What a minibinder needs to hold a DUF1330 domain-containing protein

The target residue W85 stands out: it is a broad aromatic side chain in a helical region crowded with charge, with the arginines R84 and R87 close by in sequence and the acidic E28 and E29 on another helix of the same site. A binder here has to deal with greasy surface and with charges of both signs. The target is a DUF1330 domain-containing protein from unclassified Mesorhizobium, and the binder is a minibinder of 65 residues. Every structure and every binding outcome described here is computed; none has been measured.

Target sequence: MYLVQILLPCSDNRGQPFAQEDFDRVKEELASRFEGVTAYLQAPADGLWKKGAESNADKIVIFEVMANEVDLSDWRGRRIALERWFRQEKVVIRYMPITLV

Starting binder sequence: SDYDEIFLLFRNNKLIMVADSLEEVEKELGKDVELEEKDGDENRLVGKVEIDGVKYTVAVWRRPR

Predicted structure:
């Protein structure tokens, strides 16, 4: 079994925040295919949240899915779709083997 | 158009193509695809077609500019 992580920015390259709806589409697409879809916000620990909404430049959203197998052509296609949708030159998708207890 | 949009082509639930227009997807399939709103949402369109027993789904993500 594998854990797949997708790392997405909270804001575009001009500093404009993406709408929650943009992330909801990602979650819905993943949930149509995979079980156990989780999304969470990851930000630097230096108290960036205390500085207000304009401090989103360093924040990322992480989507996690669990999968029995990893089809690389499928995930590369998904990476390309996300790069276009979020206007990124590079979206990180990574995976690691996991064991459930 | 007044939208940012992308077209996603799935074959048996695997994403095989990302396009900027429905025409590109239809050329790839060799067949026209009828799109319908998903759950009444004008920003989410879906079309399904089966060719020689293979199921294809076209998903359109769009948002106002």
């Amino acid at each position: 079994m594998y854990l797949v992580q997708i790392l997405l920015p909270c804001s575009d390259n001009r500093g404009q925040p993406f709408a929650q709806e943009d992330f909801d589409r990602v979650k819905e697409e993943l949930a149509s295919r995979f079980e156990g879809v989780t999304a969470y916000l990851q930000a630097p620990a230096d108290g960036l949240w205390k500085k207000g909404a304009e401090s989103n430049a360093d924040k990322i959203v992480i989507f996690e899915v669990m999968a029995n197998e990893v089809d690389l052509s499928d995930w590369r296609g998904r990476r390309i779709a996300l790069e276009r949708w979020f206007r990124q030159e590079k979206v990180v998708i990574r995976y690691m083997p996991i064991t459930l207890v | 158009s007044d939208y940012d949009e992308i077209f996603l082509l799935f074959r048996n639930n695997k994403l095989i193509m990302v396009a900027d227009s429905l025409e590109e997807v239809e050329k790839e399939l060799g067949k026209d695809v009828e799109l319908e709103e998903k759950d009444g949402d004008e920003n989410r369109l879906v079309g399904k077609v089966e060719i020689d027993g293979v199921k294809y789904t076209v998903a359109v993500w769009r948002r106002p500019r």

The starting design has no reliable predicted placement on the target, so its contacts can't be listed. It serves as the first parent, and a mutation is carried forward only when its design becomes the new parent.

Suppose D20L+W61V were introduced into the binder. What would happen to its binding?
Result: It would probably weaken, and the parent stays as it is. D20 sits in a binder loop and W61 on strand 4. Neither the old nor the new residues have a dependable placement against the target, so no contact explains the drop. The pair removes a negative charge and a large aromatic side chain, and either loss may matter. Because the two mutations come together, neither can be blamed alone.

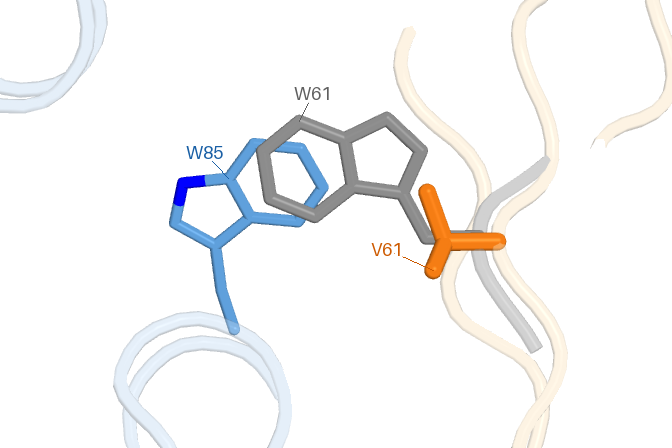
Close-up of W61V near target residue W85, with the old binder laid onto the new pose; the old side chain is gray, the new one orange and the target's residues blue. Dashes in these pictures mark polar contacts in a single prediction; the text follows the consensus of the predictions, so the two can differ.

I'm worried K14E+R63I might wreck binding. Should I be?
Result: Yes, binding is predicted to worsen, and the parent is kept. K14 lies on strand 2 of the binder and R63 on strand 4. Together the mutations turn one positive charge negative and replace another with a greasy side chain. The shift in charge is a plausible cause, but without a trustworthy placement before or after, it can't be tied to any target residue or to one mutation of the two.

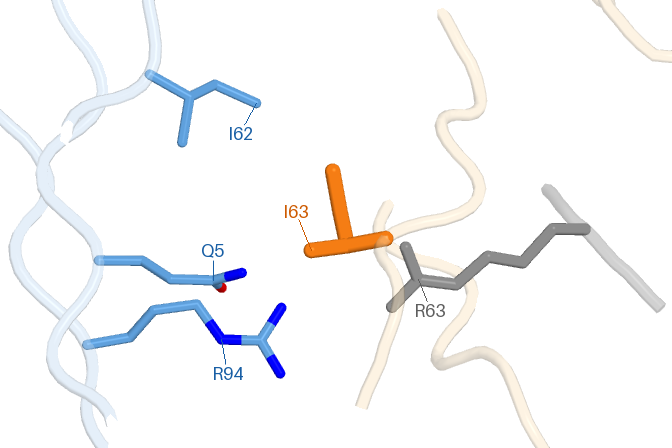
Close-up of R63I near target residues Q5, I62 and R94, with the old binder laid onto the new pose.

Assuming the V18Y+A19W variant were built, would it beat the parent at binding the target?
Result: Probably not; it is predicted to fall short, so the parent remains. V18 and A19 are neighbours on binder strand 2, and both small side chains become large aromatic ones. The added bulk may be hard to accommodate, though this is only an inference: the contacts are undefined on both sides of the change, and the design doesn't separate the two mutations.

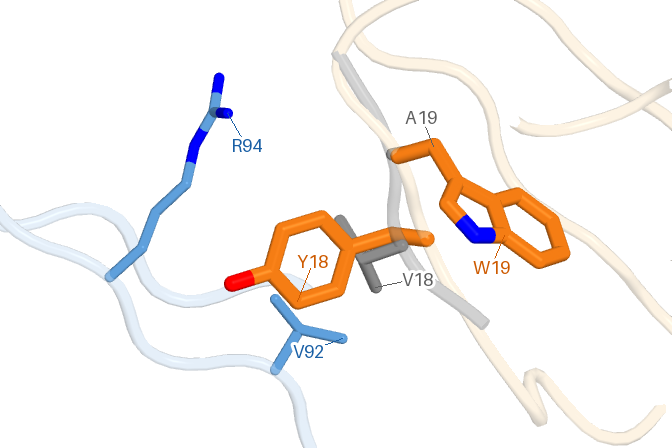
Close-up of V18Y+A19W near target residues V92 and R94, with the old binder laid onto the new pose.

What verdict would you give E36K for binding the target?
Result: Neutral; predicted binding is flat, and the mutation isn't carried forward. E36 is in a binder loop, and the mutation swaps its negative charge for a positive one. No reliable contact is seen for either residue. A full reversal of charge with so little effect suggests that this position has little say in binding, at least in this parent.

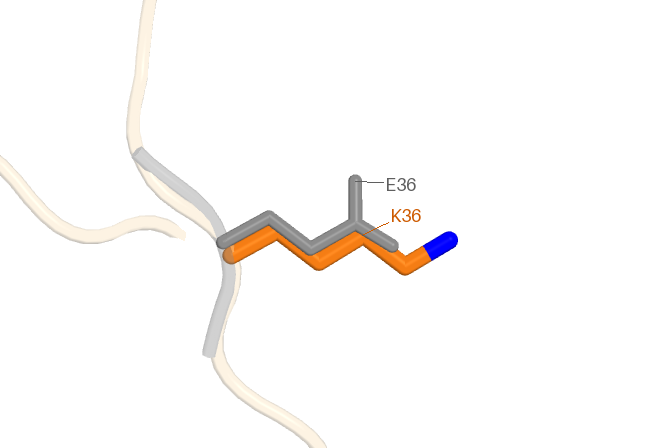
Close-up of E36K, with no target residue close enough to be drawn.

Summarise the binding consequence of the R63Q variant for the target.
Result: Reduced binding, by prediction, so R63 stays in the parent. This mutation stands alone, so the loss belongs to position 63 on strand 4. Glutamine is still polar but has no charge, which hints that the positive charge of arginine is useful here. The contacts can't confirm it, since neither version has a dependable placement.

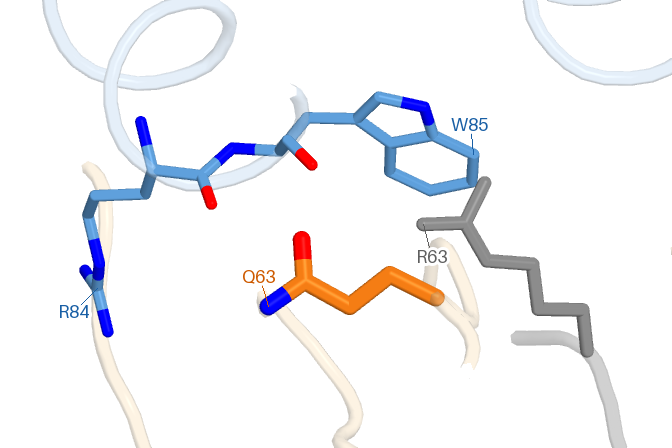
Close-up of R63Q near target residues R84 and W85, with the old binder laid onto the new pose.

Does D20E+R44Y strengthen or weaken the complex with the target?
Result: It strengthens it, by a large predicted margin, and both mutations enter the new parent. A credible interface now appears. On binder strand 3, Y44 lies against the target's R25 and E28, while E20, in its loop, makes only slight contact with R84. Replacing R44 takes a positive charge away from the neighbourhood of R25 and supplies an aromatic surface, which may help. Still, the mutations arrive together, so the gain can't be assigned to either one.

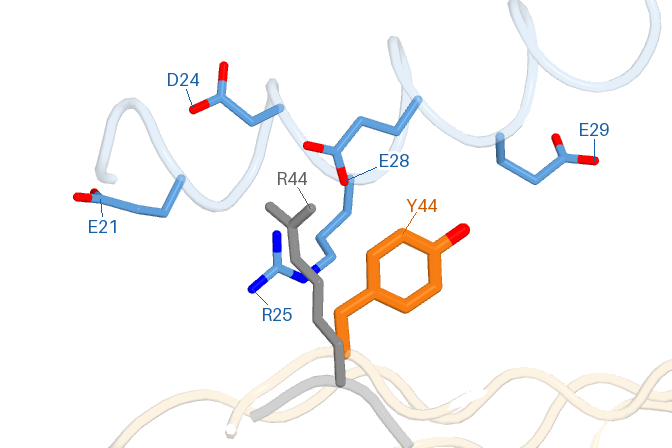
Close-up of R44Y near target residues E21, D24, R25, E28 and E29.

Suppose D4S were introduced into the binder. What would happen to its binding?
Result: It would probably weaken a great deal, and the parent keeps D4. In the parent, D4 on binder strand 1 forms a salt bridge with the target's R87. Serine is polar but uncharged, so it can't replace that bridge, and the design no longer has a reliable predicted placement. The likely reading is that the negative charge facing R87 is important.

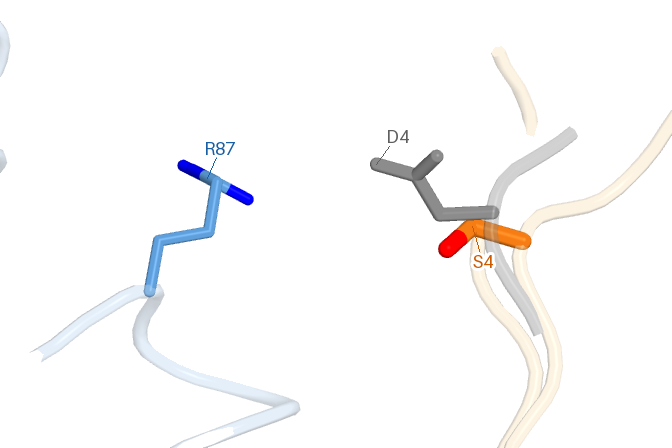
Close-up of D4S near target residue R87.

I'm worried N43Q might wreck binding. Should I be?
Result: Yes, binding is predicted to worsen sharply, and N43 is retained. This loop residue of the binder uses its backbone, not its side chain, to hydrogen-bond with the target's R25. Glutamine keeps the same backbone bond, so the listed contacts don't explain the fall. Glutamine is one carbon longer than asparagine, and the loop may tolerate that poorly, but this is a guess.

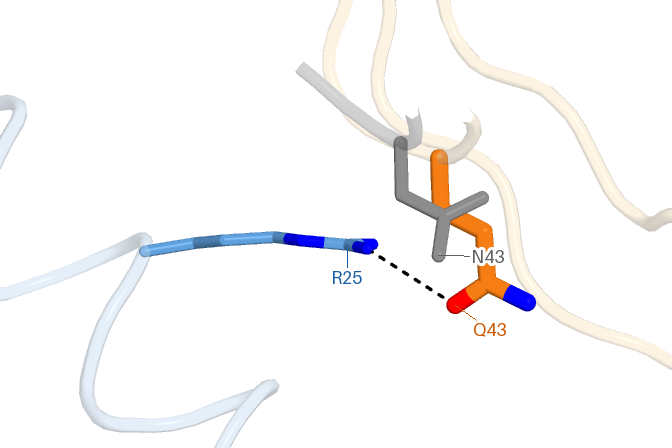
Close-up of N43Q near target residue R25.

Assuming the F10Y variant were built, would it beat the parent at binding the target?
Result: Most likely, yes, and by a wide predicted margin; Y10 joins the parent. On binder strand 1, F10 already rests against the target's E29. Y10 keeps that contact, adds a hydrogen bond to E29 and reaches R33 as well. Elsewhere, the binder's I6 now meets A81. The single added hydroxyl probably matters because it gives the ring a polar group beside a charged target residue.

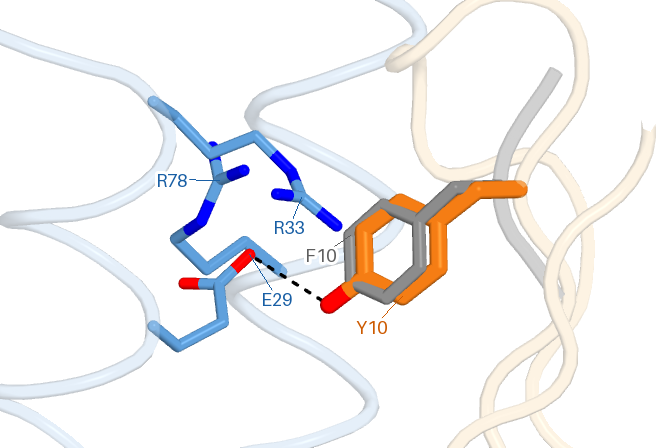
Close-up of F10Y near target residues E29, R33 and R78.

What verdict would you give V18I+E20D for binding the target?
Result: Unfavourable; predicted binding goes down, and the parent is unchanged. Before the change, V18 on strand 2 touches the target's I80, A81 and R84 and has a backbone hydrogen bond to R84. I18 keeps only the contacts with I80 and A81. In the loop, D20 gains a salt bridge with R84 where E20 had only slight contact, and I6 gains contact with R84. The losses at position 18 may outweigh these gains, but the two mutations aren't tested apart.

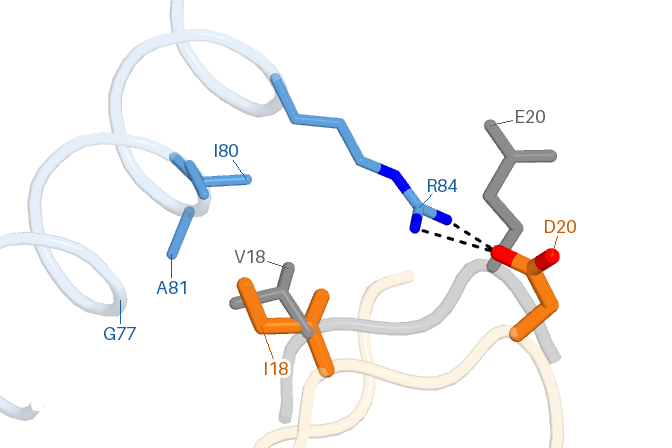
Close-up of V18I+E20D near target residues G77, I80, A81 and R84.

Summarise the binding consequence of the Y10W variant for the target.
Result: Strongly reduced binding, by prediction, so Y10 stays. The parent's Y10 hydrogen-bonds to the target's E29 and lies against E29 and R33. With W10, the design loses its dependable placement and those contacts can't be relied on. Tryptophan is also aromatic, so a ring alone seems not to be enough at this position; its greater bulk or the loss of the tyrosine hydroxyl may be to blame.

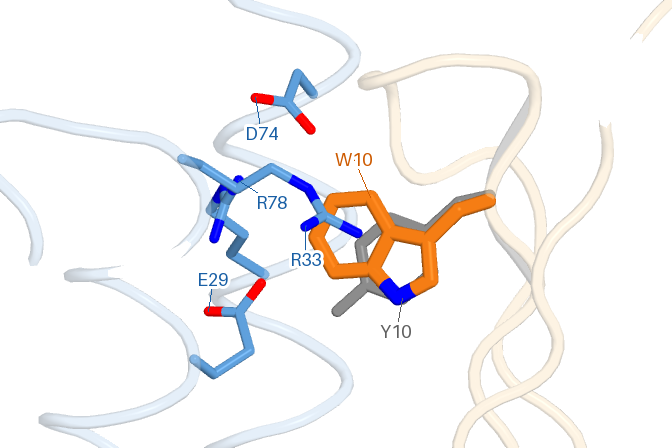
Close-up of Y10W near target residues E29, R33, D74 and R78.

Does L15I strengthen or weaken the complex with the target?
Result: It strengthens it, by a clear predicted margin, and I15 enters the parent. On binder strand 2, both residues make the same contacts: a backbone hydrogen bond to the target's D74 and greasy contact with G77 and R78. The one listed gain is elsewhere, where the binder's L8 now touches A81. Leucine and isoleucine have the same size but different shapes, so a subtle change in fit is possible, though the contacts at position 15 don't show it.

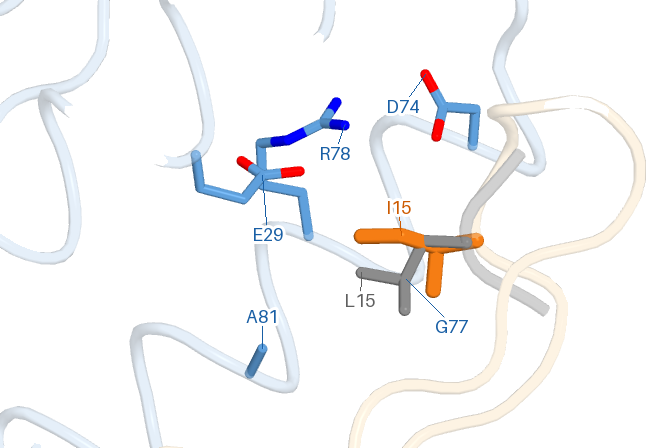
Close-up of L15I near target residues E29, D74, G77, R78 and A81.

Suppose A19L were introduced into the binder. What would happen to its binding?
Result: Probably little change at all, by prediction, and A19 stays in the parent. On strand 2, A19 only grazes the target's R84, and the larger L19 does no more. Y44 gains contact with E28 elsewhere, without a visible benefit. The extra greasy bulk seems to find little target surface to cover.

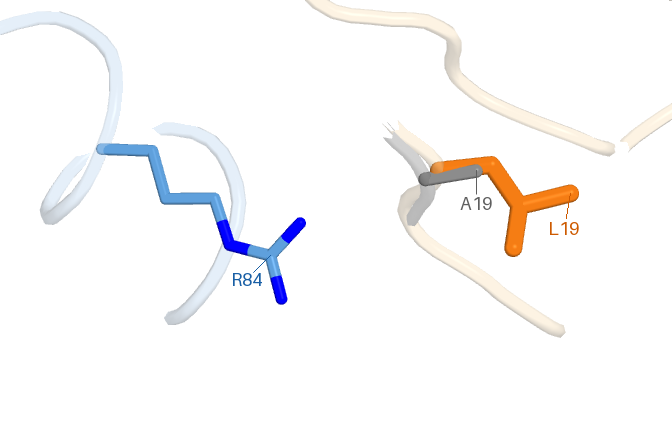
Close-up of A19L near target residue R84.

I'm worried Y44F might wreck binding. Should I be?
Result: No, it is predicted to leave binding about where it was, and the parent keeps Y44. On strand 3, both tyrosine and phenylalanine rest against the target's R25. The mutation removes only the hydroxyl, so the aromatic ring appears to be the part that counts here. R63 also gains contact with D22, again with no overall advance.

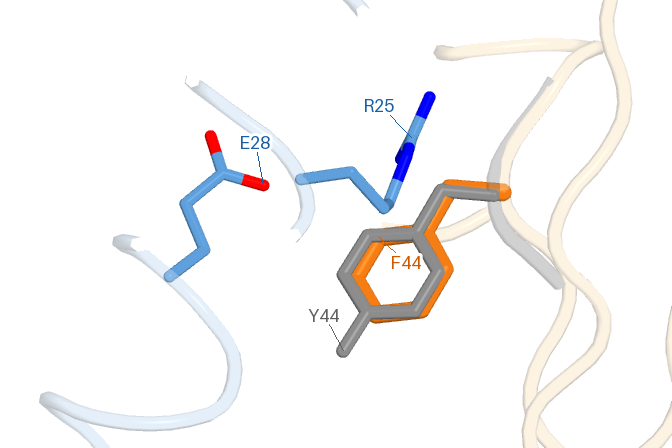
Close-up of Y44F near target residues R25 and E28.

Assuming the N13Q variant were built, would it beat the parent at binding the target?
Result: Probably not; the two are predicted to be about even, and N13 is kept. In its binder loop, N13 sits against the target's R33, and Q13 does the same. Both side chains are polar and uncharged, so the extra length seems to be neither a help nor a burden.

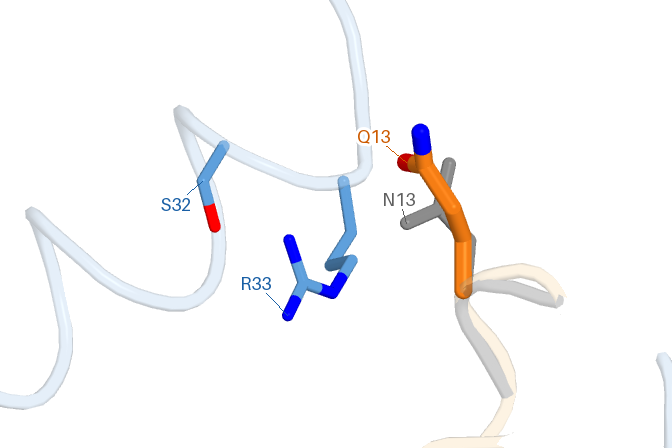
Close-up of N13Q near target residues S32 and R33.

What verdict would you give R63I for binding the target?
Result: Unfavourable; predicted binding drops heavily, and the parent keeps R63. On strand 4, R63 forms a salt bridge with the target's D22, hydrogen-bonds through its side chain to the backbone of W85 and lies against W85, despite having the like-charged R87 nearby. I63 keeps only the contact with W85. The D4 bridge to R87, the L8 contact with A81 and the V18 backbone bond to R84 also disappear, while K38 gains a salt bridge with E28. An uncharged, greasy side chain can't replace the charge of arginine, which probably accounts for part of the loss.

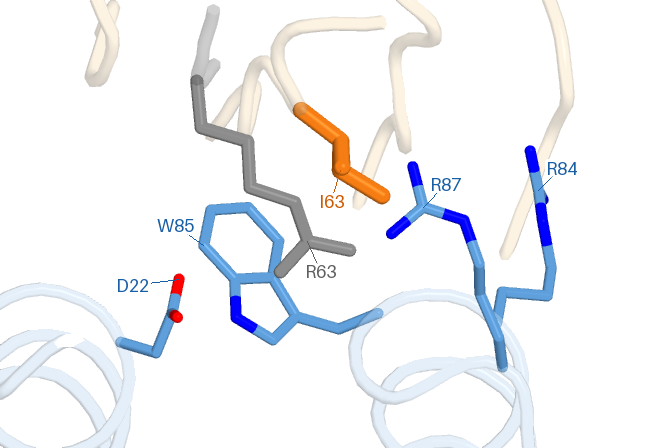
Close-up of R63I near target residues D22, R84, W85 and R87.

Which design is the overall best? It is the parent carrying D20E, R44Y, F10Y and L15I, predicted to bind far better than the starting design and with a confident modelled interface.

Final binder sequence: SDYDEIFLLYRNNKIIMVAESLEEVEKELGKDVELEEKDGDENYLVGKVEIDGVKYTVAVWRRPR

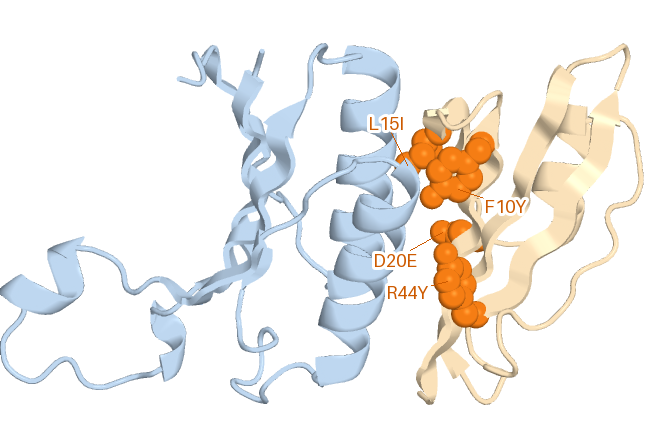
The whole final complex, with the target in pale blue, the binder in pale orange and the side chains that differ from the start as orange spheres.

What does this target want from a binder? The predictions favor charges matched to its own. Position 4 should be acidic to face R87, since serine fares far worse. Position 63 should stay arginine, facing D22 and W85: glutamine and isoleucine each lose ground when tested alone. In the final model K14 also bridges to D71 and D41 to R25; K14E was tried only alongside R63I, so its own effect is unknown.

The predictions also favor particular aromatic residues. Position 10 wants tyrosine, beside E29 and R33, over both phenylalanine and tryptophan. Position 44 suits a flat ring against R25, with or without a hydroxyl, although the switch from arginine was tested only together with D20E. W61 lies against R25, E29, L82 and W85 in the final model, which is a reason to keep it, but its replacement was tested only in a pair.

Along strand 2, modest greasy side chains serve best. Isoleucine is preferred at 15, and valine is the safe choice at 18, where both replacements were tried only in pairs and both pairs did worse. Leucine at 19 adds nothing. In the loops, keep N43 even though its contacts don't say why, and treat N13 as flexible, since glutamine does equally well. Above all, avoid stripping the charge from positions 4 and 63, or putting tryptophan at position 10.